The binder covers a surface of a bacterial antibiotic biosynthesis monooxygenase where a helical stretch, rich in alanine and dotted with larger hydrophobic and polar side chains, runs through a loop into a strand.

Target sequence: MIVVAGEIDIDPAHRDGAVAAAVRMMEATRGEPGCISYAFSADLAEPGRFRIFEEWESQQALDAHFAAPHMAAFQRAVAGFGVRRIAIQRYEVSSVGPVR

Starting binder, a 90-residue minibinder: SNPNSPLGREIARLERELHAYQRQAAGYHQQWLDALDEHGRLDEEGKKAHEKRMKELKALIQKIIKINEGLVKKVQVVEAKLAVVRKKAQ

The predicted pose of the binder on its target:
């Protein structure tokens, strides 16, 4: 299992457009083979900050995501939001279980 | 899939090609993200160069998307042929 997690900071003036684009991206991505979960979350205190958290069955499923048809529309939208910082990383998960 | 039959080997070959393009798209996407992250810290000349690079990377990814759509269709054709062969063997 692969986890992708991190933050994106954008110009807060573009927050509403970013929310709309994120909703469309989440809807399309959740239908992909091997997508376990896919979420964008807006920060409550920092209006230009979004968190992403994704779970993928395999590296192959994640690689296919980057070649999915809906990626082009998302890339076009994000380029217009005044991105200030991207800090997103991939994690290879060795085990999943209860917190304790 | 059955990698030892002629149709199974063709499916495996097409899927290897598909996966290779998917990895390439992932690499271009990472370069696109890096350029986008850096763009906000550059002067006007640097921003123009990064915007050009991001546009080029987007075009490369779009090309791969189209190639992969074609490969998926080819896999479907071979899978349909395999289904016919299995039905005749019954």
């Amino acid at each position: 299992m692969i986890v992708v997690a991190g933050e994106i900071d954008i110009d807060p003036a573009h927050r509403d457009g970013a929310v709309a684009a994120a909703v469309r991206m989440m809807e399309a991505t959740r239908g992909e083979p091997g997508c376990i979960s896919y979420a964008f979350s807006a920060d409550l205190a920092e209006p230009g900050r979004f968190r992403i958290f994704e779970e993928w069955e395999s590296q192959q499923a994640l690689d296919a995501h980057f070649a999915a048809p809906h990626m082009a529309a998302f890339q076009r939208a994000v380029a217009g939001f005044g991105v200030r910082r991207i800090a997103i990383q991939r994690y290879e998960v060795s085990s999943v279980g209860p917190v304790r | 899939s059955n990698p030892n039959s002629p149709l199974g080997r063709e499916i495996a070959r097409l899927e290897r090609e598909l996966h290779a393009y998917q990895r390439q798209a992932a690499g271009y996407h990472q370069q696109w993200l890096d350029a986008l992250d850096e763009h906000g810290r550059l002067d006007e000349e640097g921003k123009k160069a990064h915007e050009k690079r991001m546009k080029e990377l987007k075009a490369l990814i779009q090309k791969i998307i189209k190639i992969n759509e074609g490969l998926v269709k080819k896999v479907q054709v071979v899978e349909a042929k395999l289904a016919v062969v299995r039905k005749k063997a019954q």

The structures and the effects on binding described here all come from computational prediction, and none has been measured.

At the start, the binder's first helix supplies most of the interface. Its Ala25, Ala26 and His29 lie over the region around target Phe66 and Ala67, its Trp32 meets target Gln75 and Val78, and its Leu33, Leu36 and Asp37 gather around target Ile86. The second helix adds contacts through binder Gln62 and Ile65. Every edit is made to the binder, and the starting design is the first running best.

## Variant 1: positions 32 and 62

The pair p.Trp32Asn + p.Gln62Trp is expected to hurt. Binder Trp32 rests on target Gln75 and Val78, whereas the small, polar asparagine only grazes Gln75. Binder residue 62 trades target Ala72 for Arg76 and Ala79, and the binder shifts. The new tryptophan may not make up for the nonpolar cover lost with the old one.

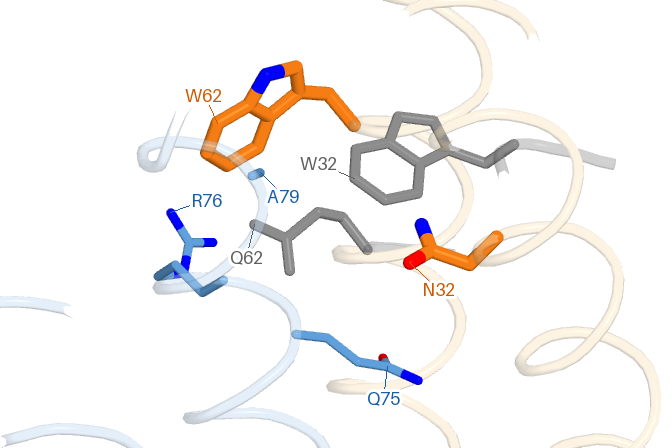
Binder p.Trp32Asn + p.Gln62Trp, with the old binder laid onto the new pose, old side chains in gray, new ones in orange, and target Gln75, Arg76 and Ala79 in blue. These views use one predicted model apiece and draw its polar contacts as dashes; the description keeps to bonds found in a majority of the models.

## Variant 2: positions 25 and 36

Combining p.Ala25Gly + p.Leu36Glu is expected to hurt badly. Beforehand, binder Ala25 touches target Ala67, and binder Leu36 lies against target Val83 and Ile86. The variant cannot be placed reliably, so its contacts are unknown. Glycine may loosen the helix, and glutamate would bring a charge to a hydrophobic patch.

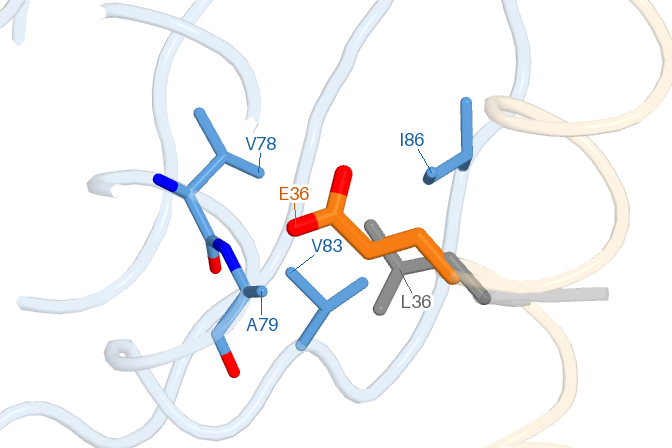
Binder p.Leu36Glu, overlaid on the earlier pose, with target Val78, Ala79, Val83 and Ile86.

## Variant 3: positions 25 and 69

The edits p.Ala25Phe + p.Glu69Phe are expected to hurt greatly. Binder Ala25 sits against target Ala67, while binder Glu69 only brushes target Pro69. With both rings added, no dependable arrangement emerges. Crowding at position 25 is plausible, though the two effects cannot be separated.

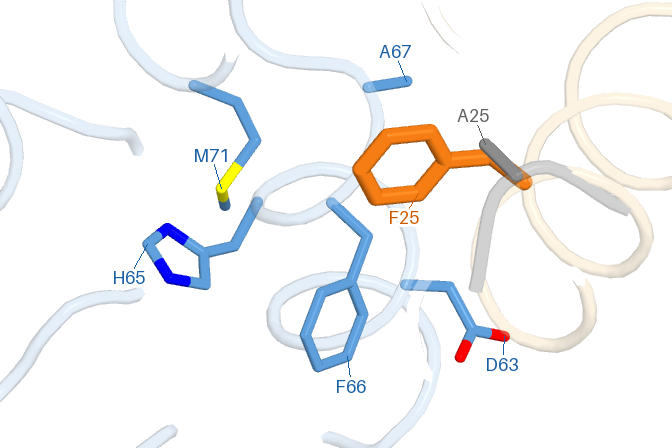
Binder p.Ala25Phe, overlaid on the earlier pose, with target Asp63, Phe66, Ala67 and Met71.

## Variant 4: positions 40 and 68

Together, p.Gly40Pro + p.Asn68Leu are expected to hurt severely. The original residues make only glancing contact, with target Val83 and Ala67 respectively, so lost contacts hardly explain why the binder's placement becomes uncertain. Proline, which lacks a backbone amide hydrogen, may distort the first helix.

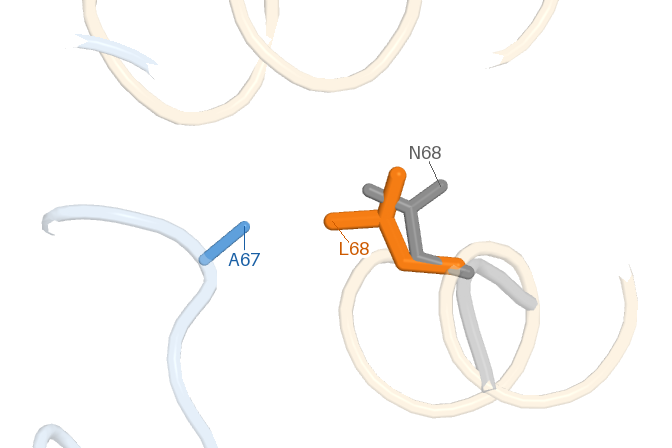
Binder p.Asn68Leu, overlaid on the earlier pose, with target Ala67.

## Variant 5: positions 32 and 37

The combination p.Trp32Leu + p.Asp37Ala is expected to hurt. Leucine keeps the tryptophan's contact with target Gln75 but loses Val78. Alanine still touches target Ile86, but cannot form the aspartate's hydrogen bond to that residue's backbone. The binder shifts, and either loss could contribute.

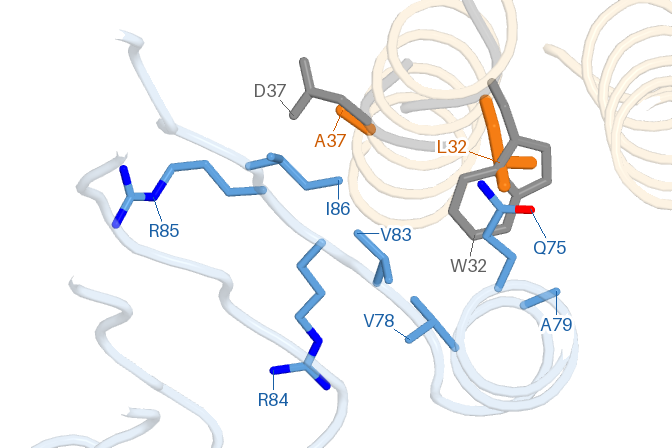
Binder p.Trp32Leu + p.Asp37Ala, with target Gln75, Val78 and Ile86.

## Variant 6: positions 58 and 61

The pair p.Lys58Gln + p.Ile61His is expected to help. Both original residues, on the second helix, scarcely reach the target. Now binder Gln58 rests against target Gln75, and binder His61 hydrogen bonds to target Gln75 and the backbone of target Phe66. These contacts may explain the gain, as may removing a positive charge near target Arg76. Both edits enter the running best.

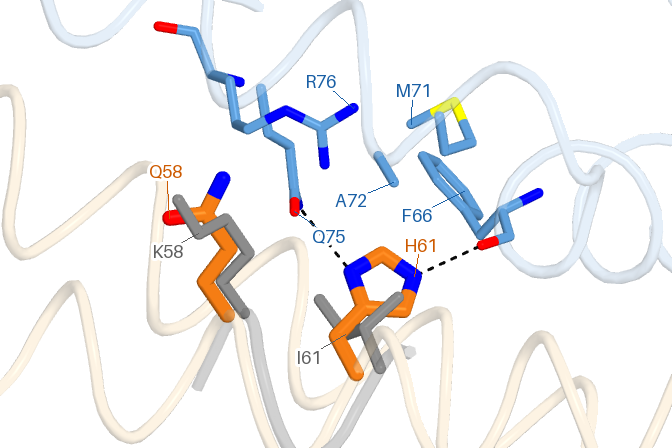
Binder p.Lys58Gln + p.Ile61His, with target Phe66, Gln75 and Arg76.

## Variant 7: positions 33 and 40

On this new background, p.Leu33Phe + p.Gly40Asp is expected to hurt badly. In the running best, binder Leu33 only skims target Ile86, and binder Gly40 skims target Val83 and Arg84. The variant has no trustworthy docked position. Those light contacts explain little, although either larger side chain might be hard to accommodate.

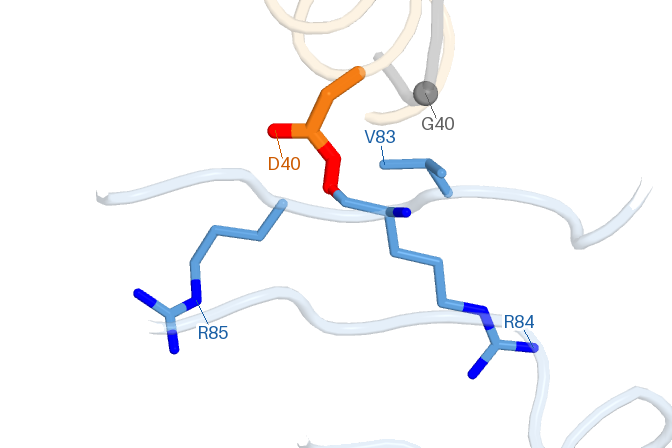
Binder p.Gly40Asp, with target Val83, Arg84 and Arg85.

## Variant 8: positions 36 and 62

Two tyrosines, p.Leu36Tyr + p.Gln62Tyr, are expected to hurt. Each keeps its predecessor's partners: target Val83 and Ile86 for the first, target Ala72 for the second. However, binder Asp37 loses both its packing and its hydrogen bond with target Ile86. The bulkier ring at position 36 may hold its neighbour away from the strand.

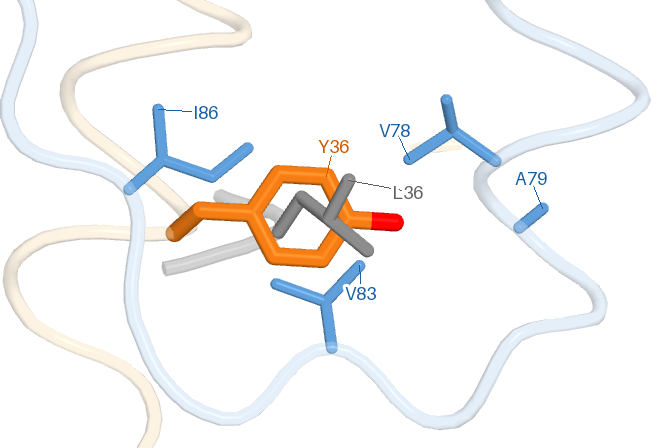
Binder p.Leu36Tyr, with target Val78, Ala79, Val83 and Ile86.

## Variant 9: positions 22 and 44

Two arginines, p.Gln22Arg + p.Glu44Arg, are expected to help. Binder Arg22 keeps the glutamine's contacts with target Asp63 and Ala64, and its charge may suit the aspartate. Binder Arg44 hydrogen bonds to the backbone of target Arg84, where glutamate had no lasting contact.

The binder also shifts: its Leu33 settles onto target Ile86, and its His61 gives up both hydrogen bonds to lie against target Ala79. Neither edit can be credited alone, and both join the running best.

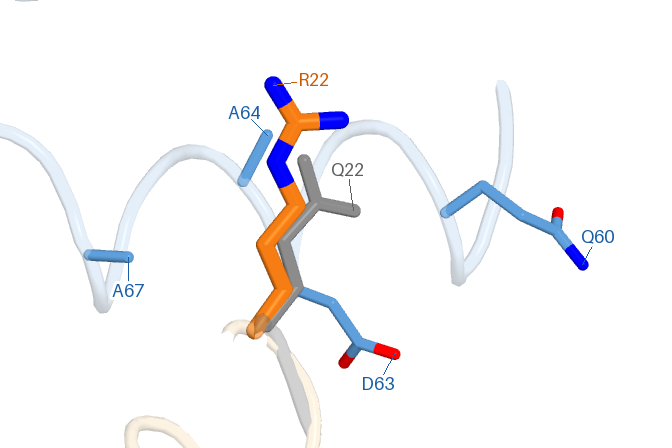
Binder p.Gln22Arg, with target Gln60, Asp63, Ala64 and Ala67.

## Variant 10: positions 26 and 33

Introducing p.Ala26Leu + p.Leu33Gln is expected to hurt greatly. Binder residue 26 still meets target Phe66, and binder residue 33 keeps target Ile86 while adding a hydrogen bond to the backbone of target Ile88. Binder Val72 loses target Ala67, which seems too little to explain the result. Leucine may fit poorly in an alanine's space, or burying a polar amide may be costly.

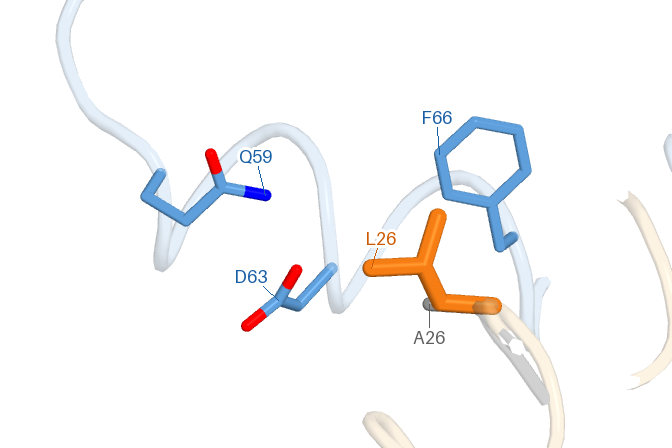
Binder p.Ala26Leu, with target Gln59, Asp63 and Phe66.

## Variant 11: positions 25 and 68

Little change is expected from p.Ala25Val + p.Asn68Val. Binder Val25 covers target Phe66 and Ala67 as alanine does, suggesting room for modest growth. Binder Val68 only grazes target Gln75, losing the hydrogen bond that asparagine makes in the running best, so that bond appears dispensable. Neither edit is kept.

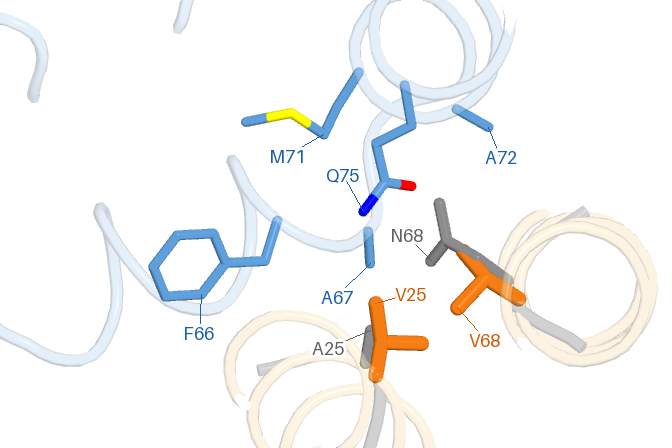
Binder p.Ala25Val + p.Asn68Val, with target Phe66, Ala67 and Gln75.

## Variant 12: positions 37 and 44

The pair p.Asp37Asn + p.Arg44Met is expected to be about neutral. Asparagine, similar to aspartate in reach, preserves the hydrogen bond to the backbone of target Ile86, so geometry may matter more here than charge. Methionine replaces the hydrogen bond to target Arg84 with packing against it. The running best is unchanged.

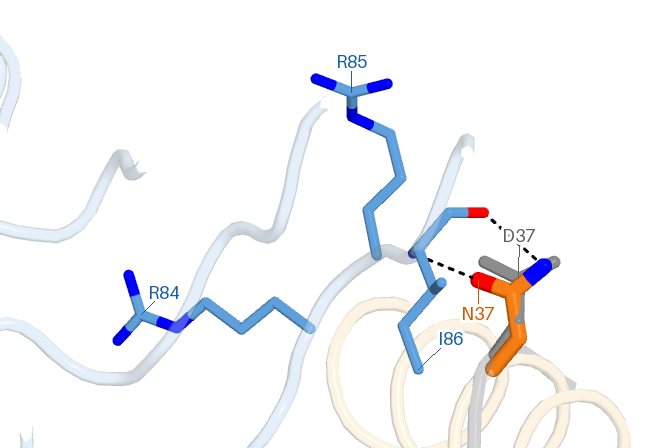
Binder p.Asp37Asn, with target Arg84, Arg85 and Ile86.

## Variant 13: positions 36 and 75

The edits p.Leu36Val + p.Val75Ile are expected to hurt severely. Binder Leu36 spans target Val83 and Ile86, while binder Val75 hardly meets target Ala67. After the edits, the binder's position is unresolved. Valine is shorter than leucine and less favorable in helices, making position 36 the likelier, though unproven, cause.

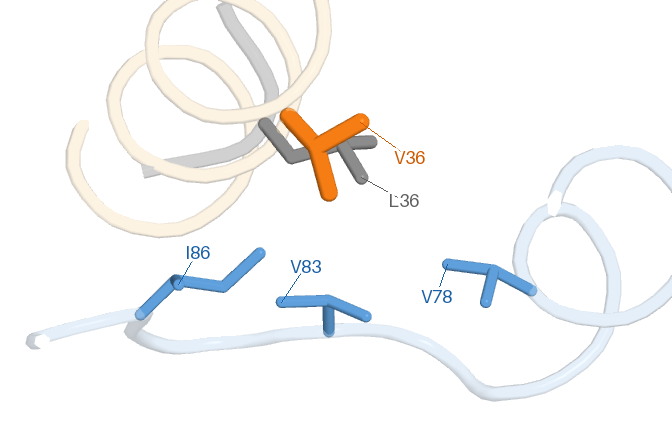
Binder p.Leu36Val, with target Val78, Val83 and Ile86.

## Variant 14: positions 33 and 37

Together, p.Leu33Lys + p.Asp37Glu are expected to hurt badly. Both original residues engage target Ile86, and the variant yields no reliable complex. Lysine brings charge to a nonpolar contact, while glutamate's extra methylene may misplace the group that bonds to the target backbone.

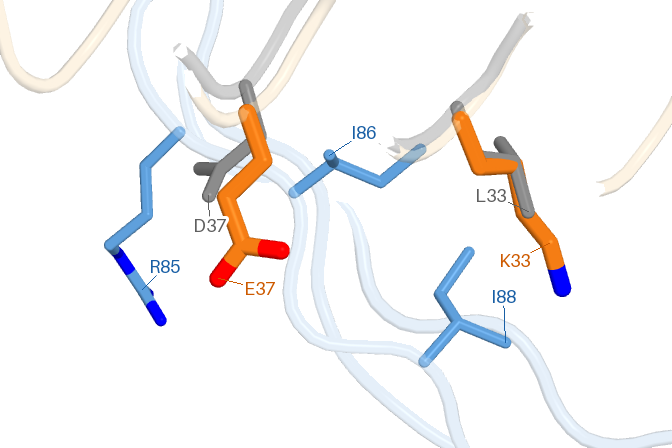
Binder p.Leu33Lys + p.Asp37Glu, with target Arg85, Ile86 and Ile88.

## Variant 15: positions 50 and 68

The combination p.His50Asn + p.Asn68Thr is expected to help. Binder residue 50 has no persistent target contact before or after. Binder Thr68 gives up the asparagine's hydrogen bond to target Gln75 and only brushes target Phe66, Ala72 and Gln75. The contacts do not explain the gain. Both edits pass into the running best.

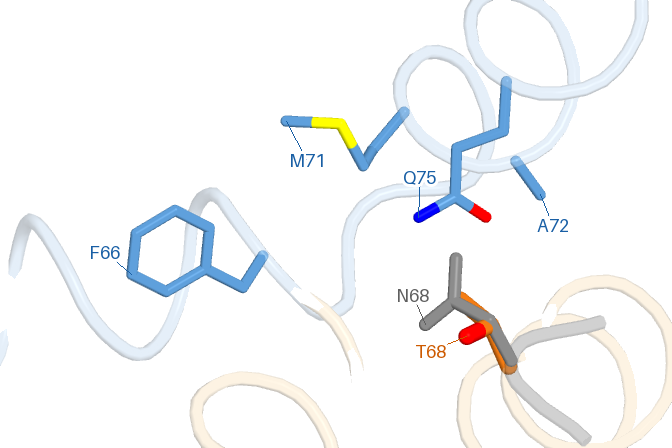
Binder p.Asn68Thr, with target Phe66, Met71, Ala72 and Gln75.

## Variant 16: positions 33 and 36

Introducing p.Leu33Lys + p.Leu36Arg is expected to hurt. Like the leucines, lysine touches target Ile86 and arginine touches target Val83 and Ile86, but their charged ends probably suit this patch less well. Because the binder docks here with Lys33, that edit may not alone explain variant 14, although the backgrounds differ. Neither edit is kept.

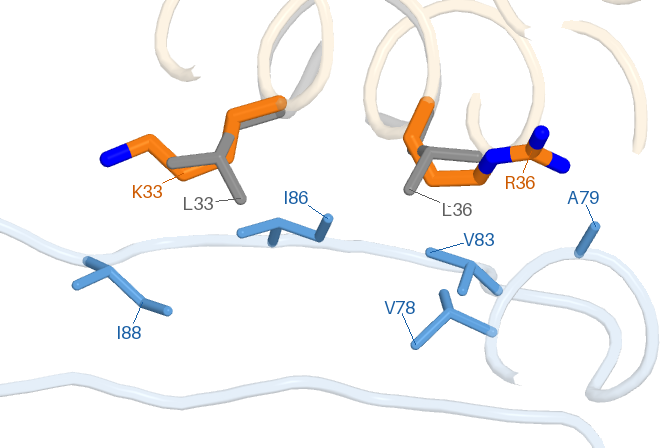
Binder p.Leu33Lys + p.Leu36Arg, with target Val78, Val83, Ile86 and Ile88.

## What this target wants

The overall best is variant 15, carrying p.Gln22Arg + p.Glu44Arg + p.His50Asn + p.Lys58Gln + p.Ile61His + p.Asn68Thr. It is predicted to be far better than the start, and its interface is modelled with confidence.

Final sequence: SNPNSPLGREIARLERELHAYRRQAAGYHQQWLDALDEHGRLDREGKKANEKRMKELQALHQKIIKITEGLVKKVQVVEAKLAVVRKKAQ

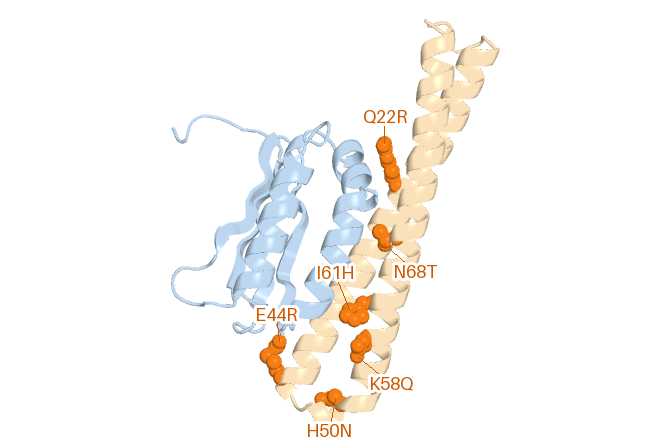
The whole final complex, with the target in pale blue, the binder in pale orange, and side chains that differ from the start as orange spheres.

The predictions favor a first helix that fits the target's nonpolar surface closely. That means small side chains at binder positions 25 and 26 over target Phe66, with valine tolerated at 25. It also means tryptophan at 32 against target Gln75 and Val78, and leucines at 33 and 36 on the patch formed by target Val83 and Ile86.

Around this core, they favor aspartate or asparagine at binder position 37 to bond with the backbone of target Ile86. Arginines at binder positions 22 and 44 reach target Asp63 and the backbone of target Arg84, though methionine appears acceptable at 44. On the second helix, the favored design sets His61 against target Ala79, Ile65 against target Gln75 and Arg76, and Val72 against target Ala67 to Pro69, while its Glu69 forms a salt bridge with target Arg76.

Since the edits come in pairs, advice on single positions remains an inference. The predictions argue against shrinking binder Trp32, replacing either leucine at 33 or 36, placing bulky residues at 25 or 26 or glycine at 25, changing the reach of residue 37, and putting proline or aspartate at 40.